Target, HicA family toxin of a type II toxin-antitoxin system, from Bacteria: MSQIAKLLEKLKRKPTPSDIPFSDVDRLLRAYGFVQRQPAGGSSHFTYTHPELTDFILTIARHGGKVKKGYVRKTVEAIERVRELYGGDLE
Starting design, an antibody Fv with each chain numbered sequentially from its first residue: VH: QVQLVQSGAEVKKPGSSVKVSCKASGYTFTFSNINWVRQAPGQGLEWMGRIFVSYGRTDYNGKFKGRVTITADKSTSTAYMELSSLRSEDTAVYYCARIEVSLLGFAYWGQGTLVTVSS VL: DIVMTQTPLSLPVTPGEPASISCRSSKSVLYNGKVNLLYWYLQKPGQSPQLLIYQASKLASGVPDRFSGSGSGTDFTLKISRVEAEDVGVYYCAQNIYPPRTFGGGTKVEIK

Here is the predicted structure of the unmutated complex.
């Protein structure tokens, strides 16, 4: 199981973990092909899209370098949509 | 490691069909995005279409619409490309390729299958 | 369809000298103002294509750092700082996101 696969499984645990490092969430999203939008600058909110998920927008708030459980859950949901299209093999 | 191994070379008559196989190994095939690209002798690369194996969704290059069918068999980890109503200009090497999702590019290629269409 | 135009079509080189290949797309391949979905492949004689550069400028795994990619939007360049004998083959640029996926016509690099 890859480092990315292990990270995804960590985020899928119940109860949903909180205070996950933003860098881990960003790395996970990028590993599944998500692209952060050109931000306006200075924002605590980071928006991600995926070329194959038309009209889908994921917004993740960073608080003190961390991501709260509501956004962790949204991240997992977004990645599962992509896994069903491309497969999750990142080993 | 990911490997894509294709079926052997074929010689076909005009008007017939060919079905090229692409067997995947080194990971779970169900989560694959398999693309087909062809190359006529001395020519460049031409994308034919793809399948998202988990959903069975296909997208085709409009140039081939109506003649190309891409399928997958999860139980054998094998994707197939069938090209019908063959013409001499369909003589080419046919490749399967898989997108690496983190790169969004064709990181894995099969060895190619020569299909020769002649009378 | 996005048309990918490469120049030159043929590029004879002397080993140890630089090489430069240009690629122009008919439509911007800059996704979300952040990522150019532009790719470079090398097909060595008798081989399948191999990925060299992804997202315009990032080297694929195992690709030597004498290769570099640059550009944004519609104009892109692949450079080889010092050509080696193993670099001969046909180089293709491609966009891999907007159906149909399209490739440039290729640039044949050969030792003169």
């Amino acid at each position: 199981m890859s480092q990315i696969a292990k990270l995804l499984e960590k985020l899928k645990r119940k109860p949903t973990p909180s205070d996950i490092p933003f860098s881990d969430v960003d790395r996970l999203l990028r590993a599944y092909g998500f692209v952060q939008r050109q931000p306006a600058g200075g924002s605590s909110h980071f928006t991600y899209t995926h070329p194959e998920l038309t009209d889908f927008i994921l917004t993740i708030a960073r608080h003190g370098g961390k991501v709260k459980k509501g956004y962790v859950r949204k991240t997992v949901e977004a990645i599962e949509r992509v896994r069903e299209l491309y497969g999750g093999d990142l080993e | 490691q990911v490997q894509l191994v294709q079926s052997g070379a074929e010689v076909k008559k005009p008007g017939s069909s060919v079905k090229v196989s692409c067997k995947a190994s080194g990971y779970t095939f169900t989560f694959s995005n398999i693309n087909w690209v062809r190359q006529a002798p001395g020519q460049g690369l031409e994308w034919m279409g793809r399948i998202f194996v988990s959903y069975g969704r296909t997208d085709y290059n409009g140039k081939f619409k109506g003649r190309v069918t891409i399928t997958a068999d999860k139980s054998t980890s094998t994707a197939y490309m069938e090209l019908s109503s063959l013409r001499s200009e369909d003589t080419a090497v046919y490749y399967c390729a898989r997108i690496e999702v983190s790169l969004l590019g064709f990181a894995y290629w099969g060895q190619g299958t020569l299909v020769t269409v002649s009378s | 369809d996005i048309v990918m135009t490469q120049t030159p079509l043929s590029l004879p080189v002397t080993p140890g000298e630089p090489a430069s290949i240009s690629c122009r797309s008919s439509k911007s391949v800059l996704y979300n103002g952040k990522v150019n979905l532009l790719y470079w492949y090398l097909q060595k004689p008798g081989q399948s294509p191999q990925l060299l550069i992804y997202q315009a400028s990032k080297l694929a795994s195992g690709v030597p750092d004498r290769f570099s990619g640059s550009g944004s939007g519609t104009d892109f360049t692949l450079k080889i700082s010092r050509v080696e004998a193993e670099d001969v083959g046909v180089y293709y640029c491609a966009q891999n996101i907007y159906p149909p996926r399209t490739f440039g016509g290729g640039t044949k690099v050969e030792i003169k």

Every structure and every binding outcome below is computed; none has been measured.

## VH Y27 and VL Y31

Problem: A colleague wants this checked: is the VH Y27->V + VL Y31->W version, with one mutation in CDR-H1 and one in CDR-L1, a better binder than the baseline, which for now is the starting design?

Solution: No, it is predicted to be a much poorer binder, and the baseline stays. In the baseline, VL Y31 lies against target V35, H50 and P51 and hydrogen-bonds to T49 and to the backbone of H50. VH Y27 has no steady contact. The model finds no placement it trusts for the variant. Tryptophan keeps an aromatic ring but is bulkier and lacks the hydroxyl, which may be the trouble, though the pair leaves the blame unassigned.

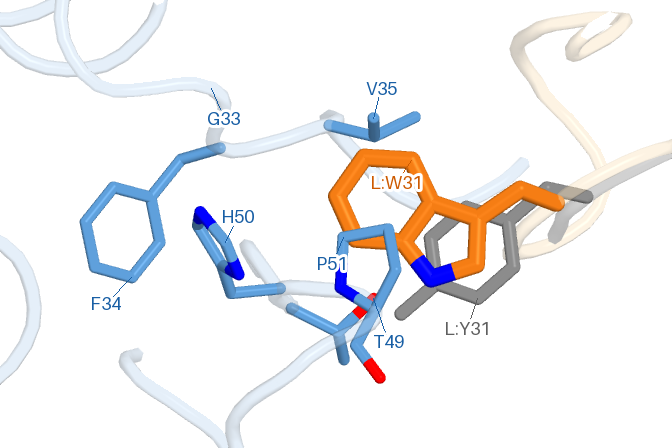
VL Y31->W, laid onto the earlier design's pose, with the old side chain gray, the new one orange and target residues including V35, T49, H50 and P51 blue. The close-ups each come from a single predicted structure, whose polar contacts are dashed; the text follows the consensus of the predictions, so the two can differ.

## VL N32

Problem: Is the VL N32->Q variant, a single mutation in CDR-L1, predicted to be the better binder here?

Solution: No, it is predicted comparable, and the baseline stays. N32 sits against target R37 and hydrogen-bonds to T49. Q32 does both and adds a hydrogen bond to R37. Glutamine carries the same amide on a longer arm, so it plausibly does much the same job.

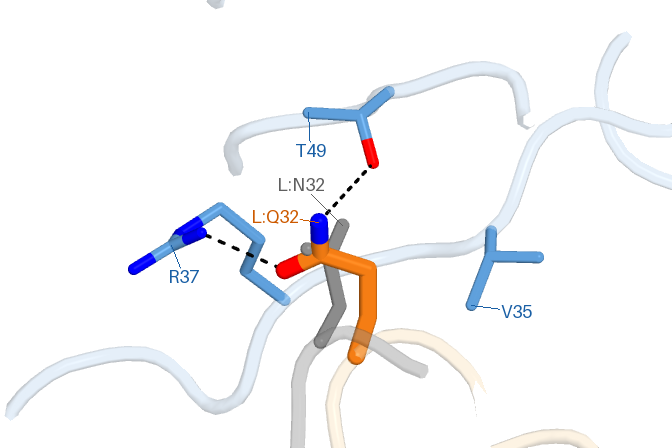
VL N32->Q, with target residues V35, R37 and T49.

## VH S54 and VL Y31

Problem: Should VH S54->R + VL Y31->R, mutations in CDR-H2 and CDR-L1, be considered a gain-of-binding variant?

Solution: No, it is predicted to lose binding, and by a large margin. The baseline stays. S54 hydrogen-bonds to the backbone of target E84, and Y31 holds its place among V35, T49, H50 and P51. With both arginines in, the model cannot settle on a trustworthy pose. Arginine at VL 31 has no aromatic ring to lay against V35 and P51, a likely part of the loss, but the two mutations are not separated.

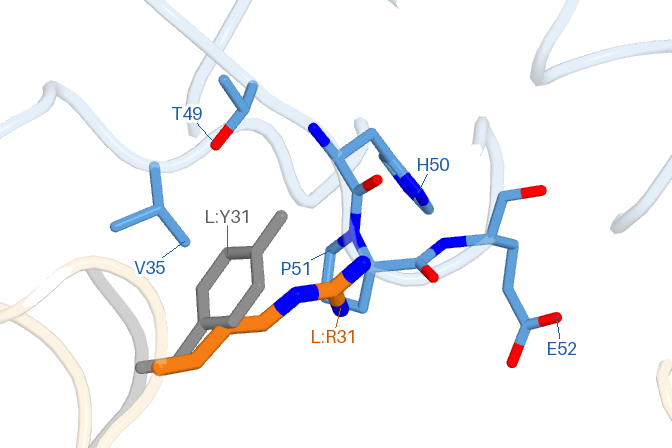
VL Y31->R, laid onto the earlier design's pose, with target residues including V35, T49, H50 and P51.

## VL Y31 and VL I97

Problem: Here is another pair to check: is the VL Y31->W + VL I97->F version, changed in CDR-L1 and CDR-L3, a better binder than the baseline?

Solution: No, the prediction makes it a far poorer binder, and the baseline stays. I97 has no steady target contact to lose, whereas Y31 has several, with V35, T49, H50 and P51. Again no reliable pose emerges. The missing hydroxyl at position 31 is a reasonable suspect, but the added bulk of F97 could also contribute.

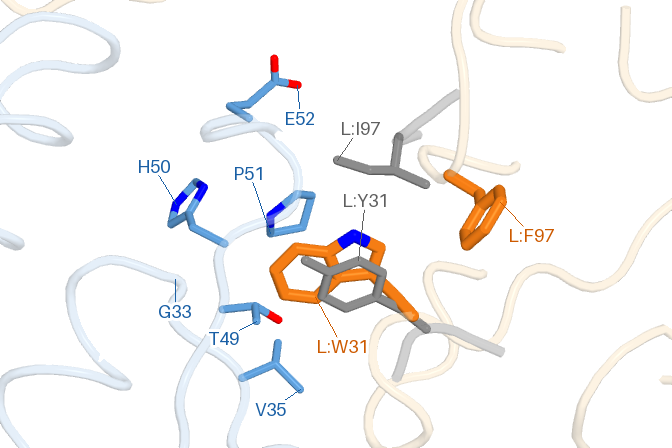
VL Y31->W and I97->F, laid onto the earlier design's pose, with target residues including V35, T49, H50 and P51.

## VH S54 and VL K34

Problem: Is the VH S54->P + VL K34->Q variant, with mutations in CDR-H2 and CDR-L1, predicted to be the better binder here?

Solution: Yes, it is predicted better, and it becomes the baseline. P54 gives up the serine's hydrogen bond to the backbone of target E84 and merely sits near that residue. Q34 lies more loosely than K34 did along V35, R37 and Q38. Elsewhere, VH T30 now meets G87, and VH S32 contacts Y86 and hydrogen-bonds to its backbone, while VH F31 loses its backbone hydrogen bond with G87 and VH Y55 its contact with L85. One plausible gain is that glutamine removes a positive charge from beside the target's R37. How the credit divides between the two mutations is unknown.

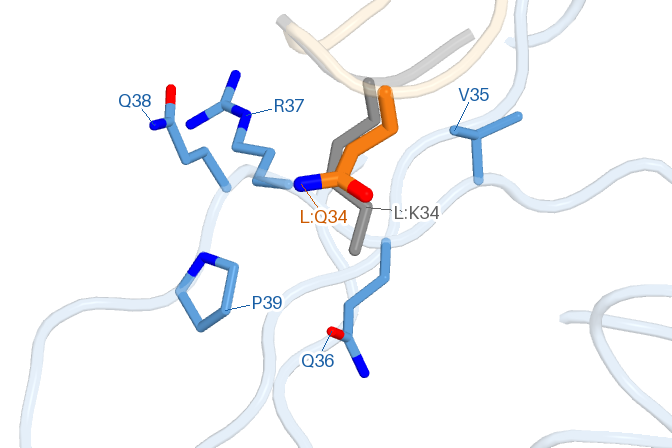
VL K34->Q, with target residues V35, Q36, R37, Q38 and P39.

## VH R50 and VH V53

Problem: Should VH R50->D + VH V53->I, both in CDR-H2, be considered a gain-of-binding variant?

Solution: No, it is predicted to lose binding heavily, and the baseline stays. R50 forms a salt bridge with target E52, while V53 has no steady contact. The variant yields no dependable pose. Aspartate would set a negative charge facing a negative charge, the likeliest reason, although V53->I travels with it.

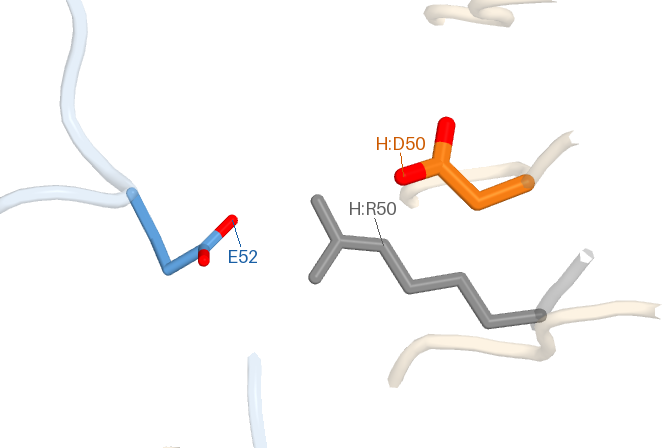
VH R50->D, with target residue E52.

## VH F52 and VH E100

Problem: Suppose you are asked to vet this one: is the VH F52->L + VH E100->R version, changed in CDR-H2 and CDR-H3, a better binder than the baseline?

Solution: Yes, it is predicted to be the better binder, and it becomes the baseline. F52 touches target L85 and Y86; L52 keeps only Y86, while VH Y55 recovers L85. At position 100, the glutamate lies near L90 and the arginine near E91. VH I99 loses its contact with Y86, and VL N32 a backbone hydrogen bond with Q38. The contact tally does not explain the gain. Swapping an acid for a base near the target's acidic E91 may help, but neither mutation is tested alone.

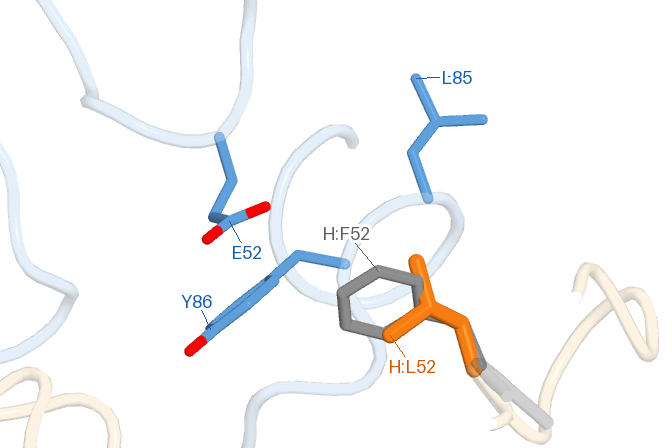
VH F52->L, with target residues E52, L85 and Y86.

## VH Y108

Problem: Is the VH Y108->E variant, a single mutation in CDR-H3, predicted to be the better binder here?

Solution: No, it is predicted worse, and the baseline stays. Y108 hydrogen-bonds to target E91; E108 makes no steady contact. VH I99 regains Y86, evidently not enough to compensate. Glutamate offered to a glutamate is probably repelled, so the lost hydrogen bond goes unreplaced.

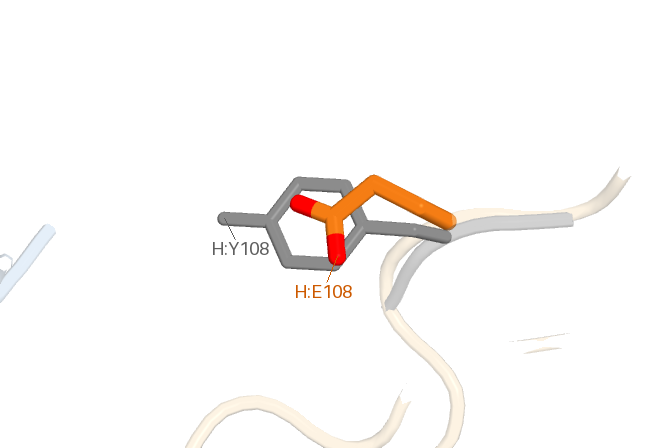
VH Y108->E, with the old binder laid onto the new pose and no target residue close enough to be drawn.

## VH Y27 and VH R98

Problem: Should VH Y27->H + VH R98->D, mutations in CDR-H1 and CDR-H3, be considered a gain-of-binding variant?

Solution: No, a large loss of binding is predicted, and the baseline stays. Both residues only skirt the target in the baseline, Y27 near E91 and R98 near D89. The variant has no pose the model trusts. Reversing the charge beside D89 looks unfavorable, but the histidine may share the blame.

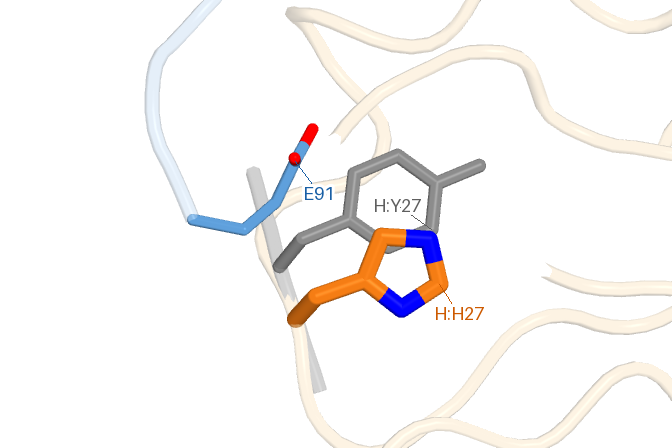
VH Y27->H, laid onto the earlier design's pose, with target residue E91.

## VH R50 and VH Y55

Problem: Now a pair within CDR-H2: is the VH R50->N + VH Y55->K version a better binder than the baseline?

Solution: No, it is predicted to be a poorer binder, and the baseline stays. R50 holds its salt bridge with target E52, and Y55 lies against E84 and L85. Neither N50 nor K55 makes a steady contact, and VH L52 loses Y86 while VL Y31 loses some of its contact with T49. Asparagine has no charge to pair with E52, which probably accounts for part of the loss. The share due to Y55->K cannot be isolated.

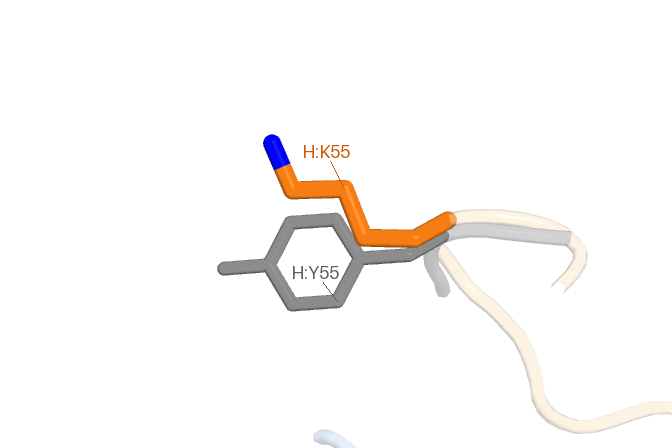
VH Y55->K, with the old binder laid onto the new pose and no target residue close enough to be drawn.

## VH Y108 and VL Y31

Problem: Is the VH Y108->F + VL Y31->R variant, changed in CDR-H3 and CDR-L1, predicted to be the better binder here?

Solution: No, it is predicted far worse, and the baseline stays. Y108 hydrogen-bonds to target E91, and Y31 contacts V35, T49, H50 and P51. The model offers no credible pose for the variant. Both mutations remove a tyrosine hydroxyl that was hydrogen-bonding, a plausible cost at each site, but their shares remain unknown.

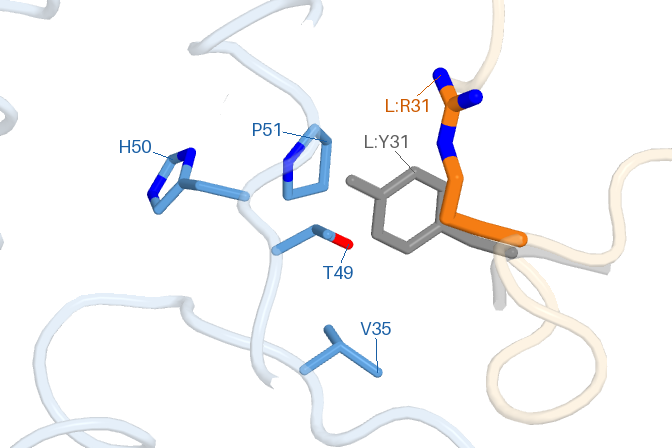
VL Y31->R, laid onto the earlier design's pose, with target residues V35, T49, H50 and P51.

## VL N32 again

Problem: Should VL N32->D, a single mutation in CDR-L1, be considered a gain-of-binding variant?

Solution: No, binding is predicted to be neutral, and the baseline stays. N32 hydrogen-bonds to T49 and to the backbone of V35, and lies against V35 and R37. D32 keeps T49 and R37 and adds a salt bridge with R37, but gives up V35. VH Y55 also loses L85, and VL Y31 some of its contact with T49. The new charge pairing may roughly pay for these losses.

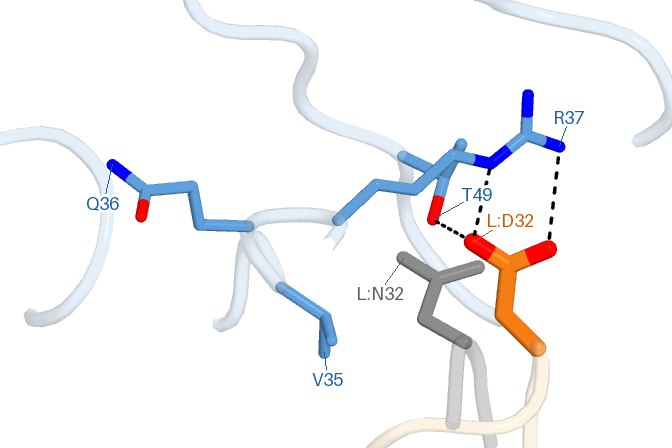
VL N32->D, with target residues V35, Q36, R37 and T49.

## VH F31 and VH N33

Problem: Consider two mutations in CDR-H1: is the VH F31->L + VH N33->Y version a better binder than the baseline?

Solution: No, the prediction makes it a poorer binder, and the baseline stays. Yet contacts appear: L31 reaches target E84 and forms backbone hydrogen bonds with Y86 and G87, Y33 lies against Y86, VH R98 hydrogen-bonds to the backbone of Y86, and VH I99 meets Y86. Against that, VH L52 loses Y86 and VH Y55 loses L85. The contacts do not settle why the balance is negative.

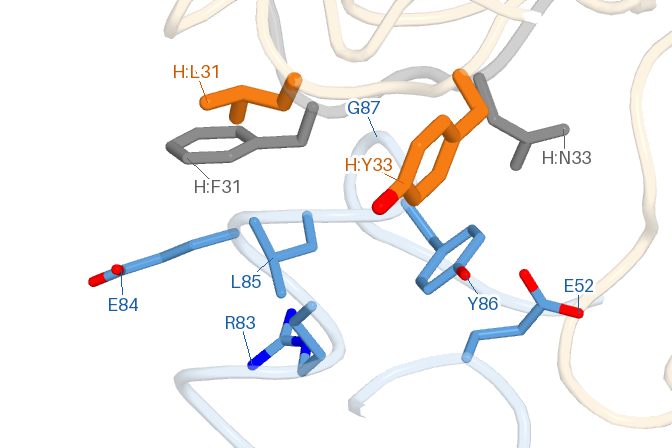
VH F31->L and N33->Y, with the old binder laid onto the new pose and target residues including E84, L85, Y86 and G87.

## VL Y31 alone

Problem: Is the VL Y31->T variant, a single mutation in CDR-L1, predicted to be the better binder here?

Solution: No, it is predicted far worse, and the baseline stays. This time position 31 stands alone, so the loss belongs to it. Threonine keeps a hydroxyl but has no ring, and the model finds no convincing pose. The small side chain probably cannot cover V35, H50 and P51 as tyrosine does.

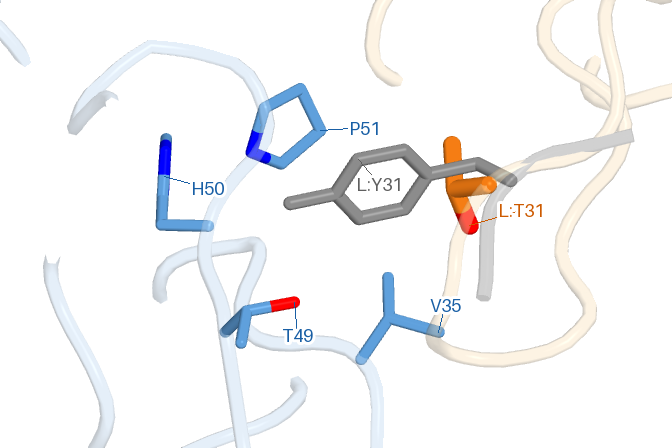
VL Y31->T, laid onto the earlier design's pose, with target residues V35, T49, H50 and P51.

## VH V101

Problem: Should VH V101->I, a single mutation in CDR-H3, be considered a gain-of-binding variant?

Solution: Yes, it is predicted to gain binding, and it becomes the baseline. V101 lies against target Y32 and Y86; I101 keeps both and adds H50 and V82. VH R98 also picks up a hydrogen bond to the backbone of Y86. Isoleucine's extra carbon likely buries more nonpolar surface here.

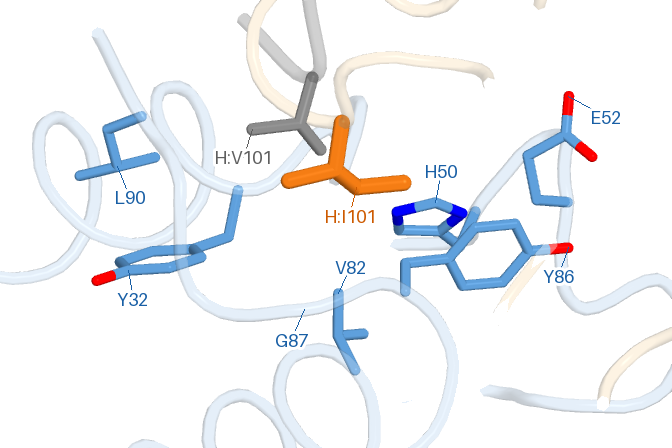
VH V101->I, with target residues including Y32, H50, V82 and Y86.

## VH F31 and VL N32

Problem: One mutation in each chain this time: is the VH F31->N + VL N32->Q version, changed in CDR-H1 and CDR-L1, a better binder than the baseline?

Solution: No, it is predicted to be a much poorer binder, and the baseline stays. N31 gains contact with target E84, but VH S32 loses Y86 and VH R98 its salt bridge with D89. Q32 keeps T49, V35 and R37, and adds a backbone hydrogen bond with Q38. Since N32->Q alone is neutral against an earlier baseline, suspicion leans toward F31->N, without proof from this pair.

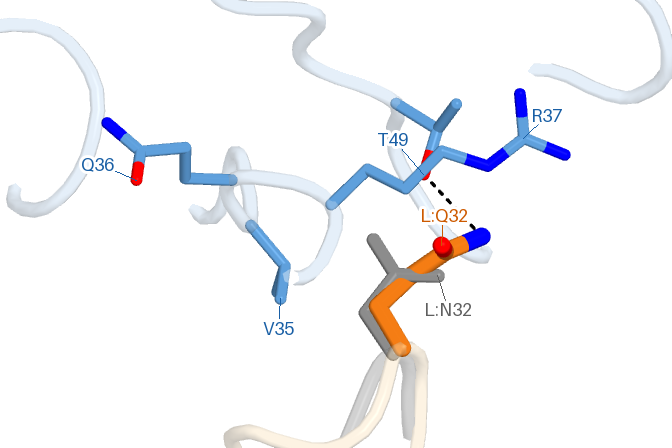
VL N32->Q, with target residues V35, Q36, R37 and T49.

## VH F31 alone

Problem: Is the VH F31->N variant, a single mutation in CDR-H1, predicted to be the better binder here?

Solution: No, it is predicted far worse, and the baseline stays. N31 touches target G87 and forms a backbone hydrogen bond with it, and VH L52 gains L85. Meanwhile VH R98 loses its hydrogen bond to the backbone of Y86, VH I101 loses H50, and VH L104 loses G33. F31 itself has no steady target contact in the baseline, so the contacts only partly explain so large a loss.

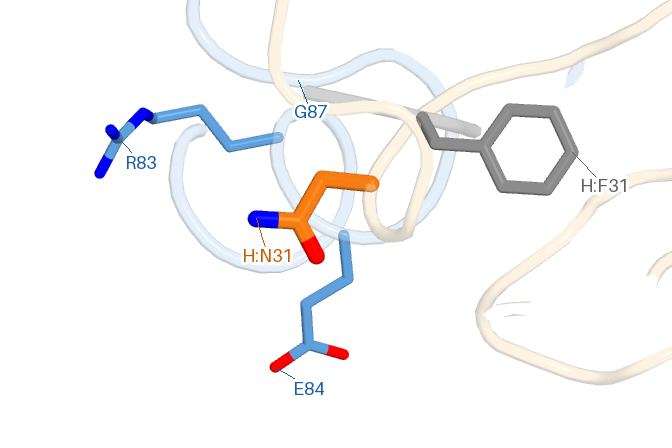
VH F31->N, with the old binder laid onto the new pose and target residues R83, E84 and G87.

## What this target wants from a binder

The overall best is the VH V101->I variant, which also carries VH F52->L, S54->P and E100->R and VL K34->Q. It is predicted to bind far better than the starting design, with a modelled interface of moderate confidence.

Final design: VH: QVQLVQSGAEVKKPGSSVKVSCKASGYTFTFSNINWVRQAPGQGLEWMGRILVPYGRTDYNGKFKGRVTITADKSTSTAYMELSSLRSEDTAVYYCARIRISLLGFAYWGQGTLVTVSS VL: DIVMTQTPLSLPVTPGEPASISCRSSKSVLYNGQVNLLYWYLQKPGQSPQLLIYQASKLASGVPDRFSGSGSGTDFTLKISRVEAEDVGVYYCAQNIYPPRTFGGGTKVEIK

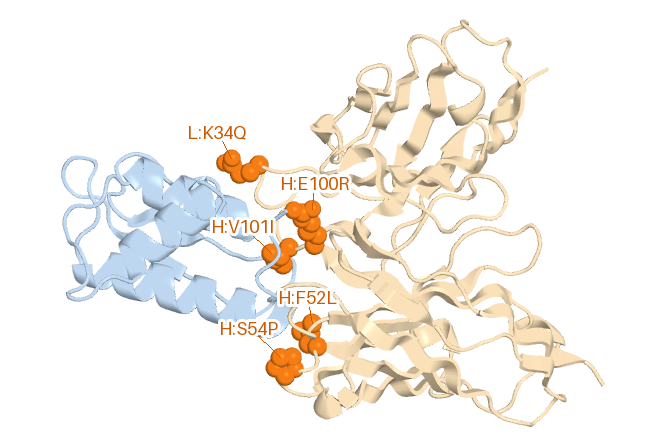
The whole final complex, with the target pale blue, the binder pale orange and the side chains that differ from the start shown as orange spheres.

In VL, the predictions favor tyrosine at position 31, against target V35, T49, H50 and P51. Threonine alone fails badly there, and tryptophan and arginine fail in every pair tried. The neighboring N32 is forgiving: glutamine and aspartate each come out level when tested alone.

In VH, the predictions favor a branched, nonpolar side chain at 101, where isoleucine beats valine against Y32, H50, V82 and Y86. They also favor phenylalanine at 31: asparagine alone is costly, and leucine loses alongside N33->Y, even though the contacts do not show why.

Charge is the other theme. The target presents acidic E52, E84, D89 and E91 to VH, so the predictions favor arginine at 50 and 98 and disfavor acids at 50, 98 and 108. Only the case at 108 is isolated. Arginine at 100 fits the pattern, but arrives together with F52->L. Near the target's basic R37, VL glutamine at 34 replaces lysine in a winning pair, so its own contribution, like that of proline at VH 54, remains open.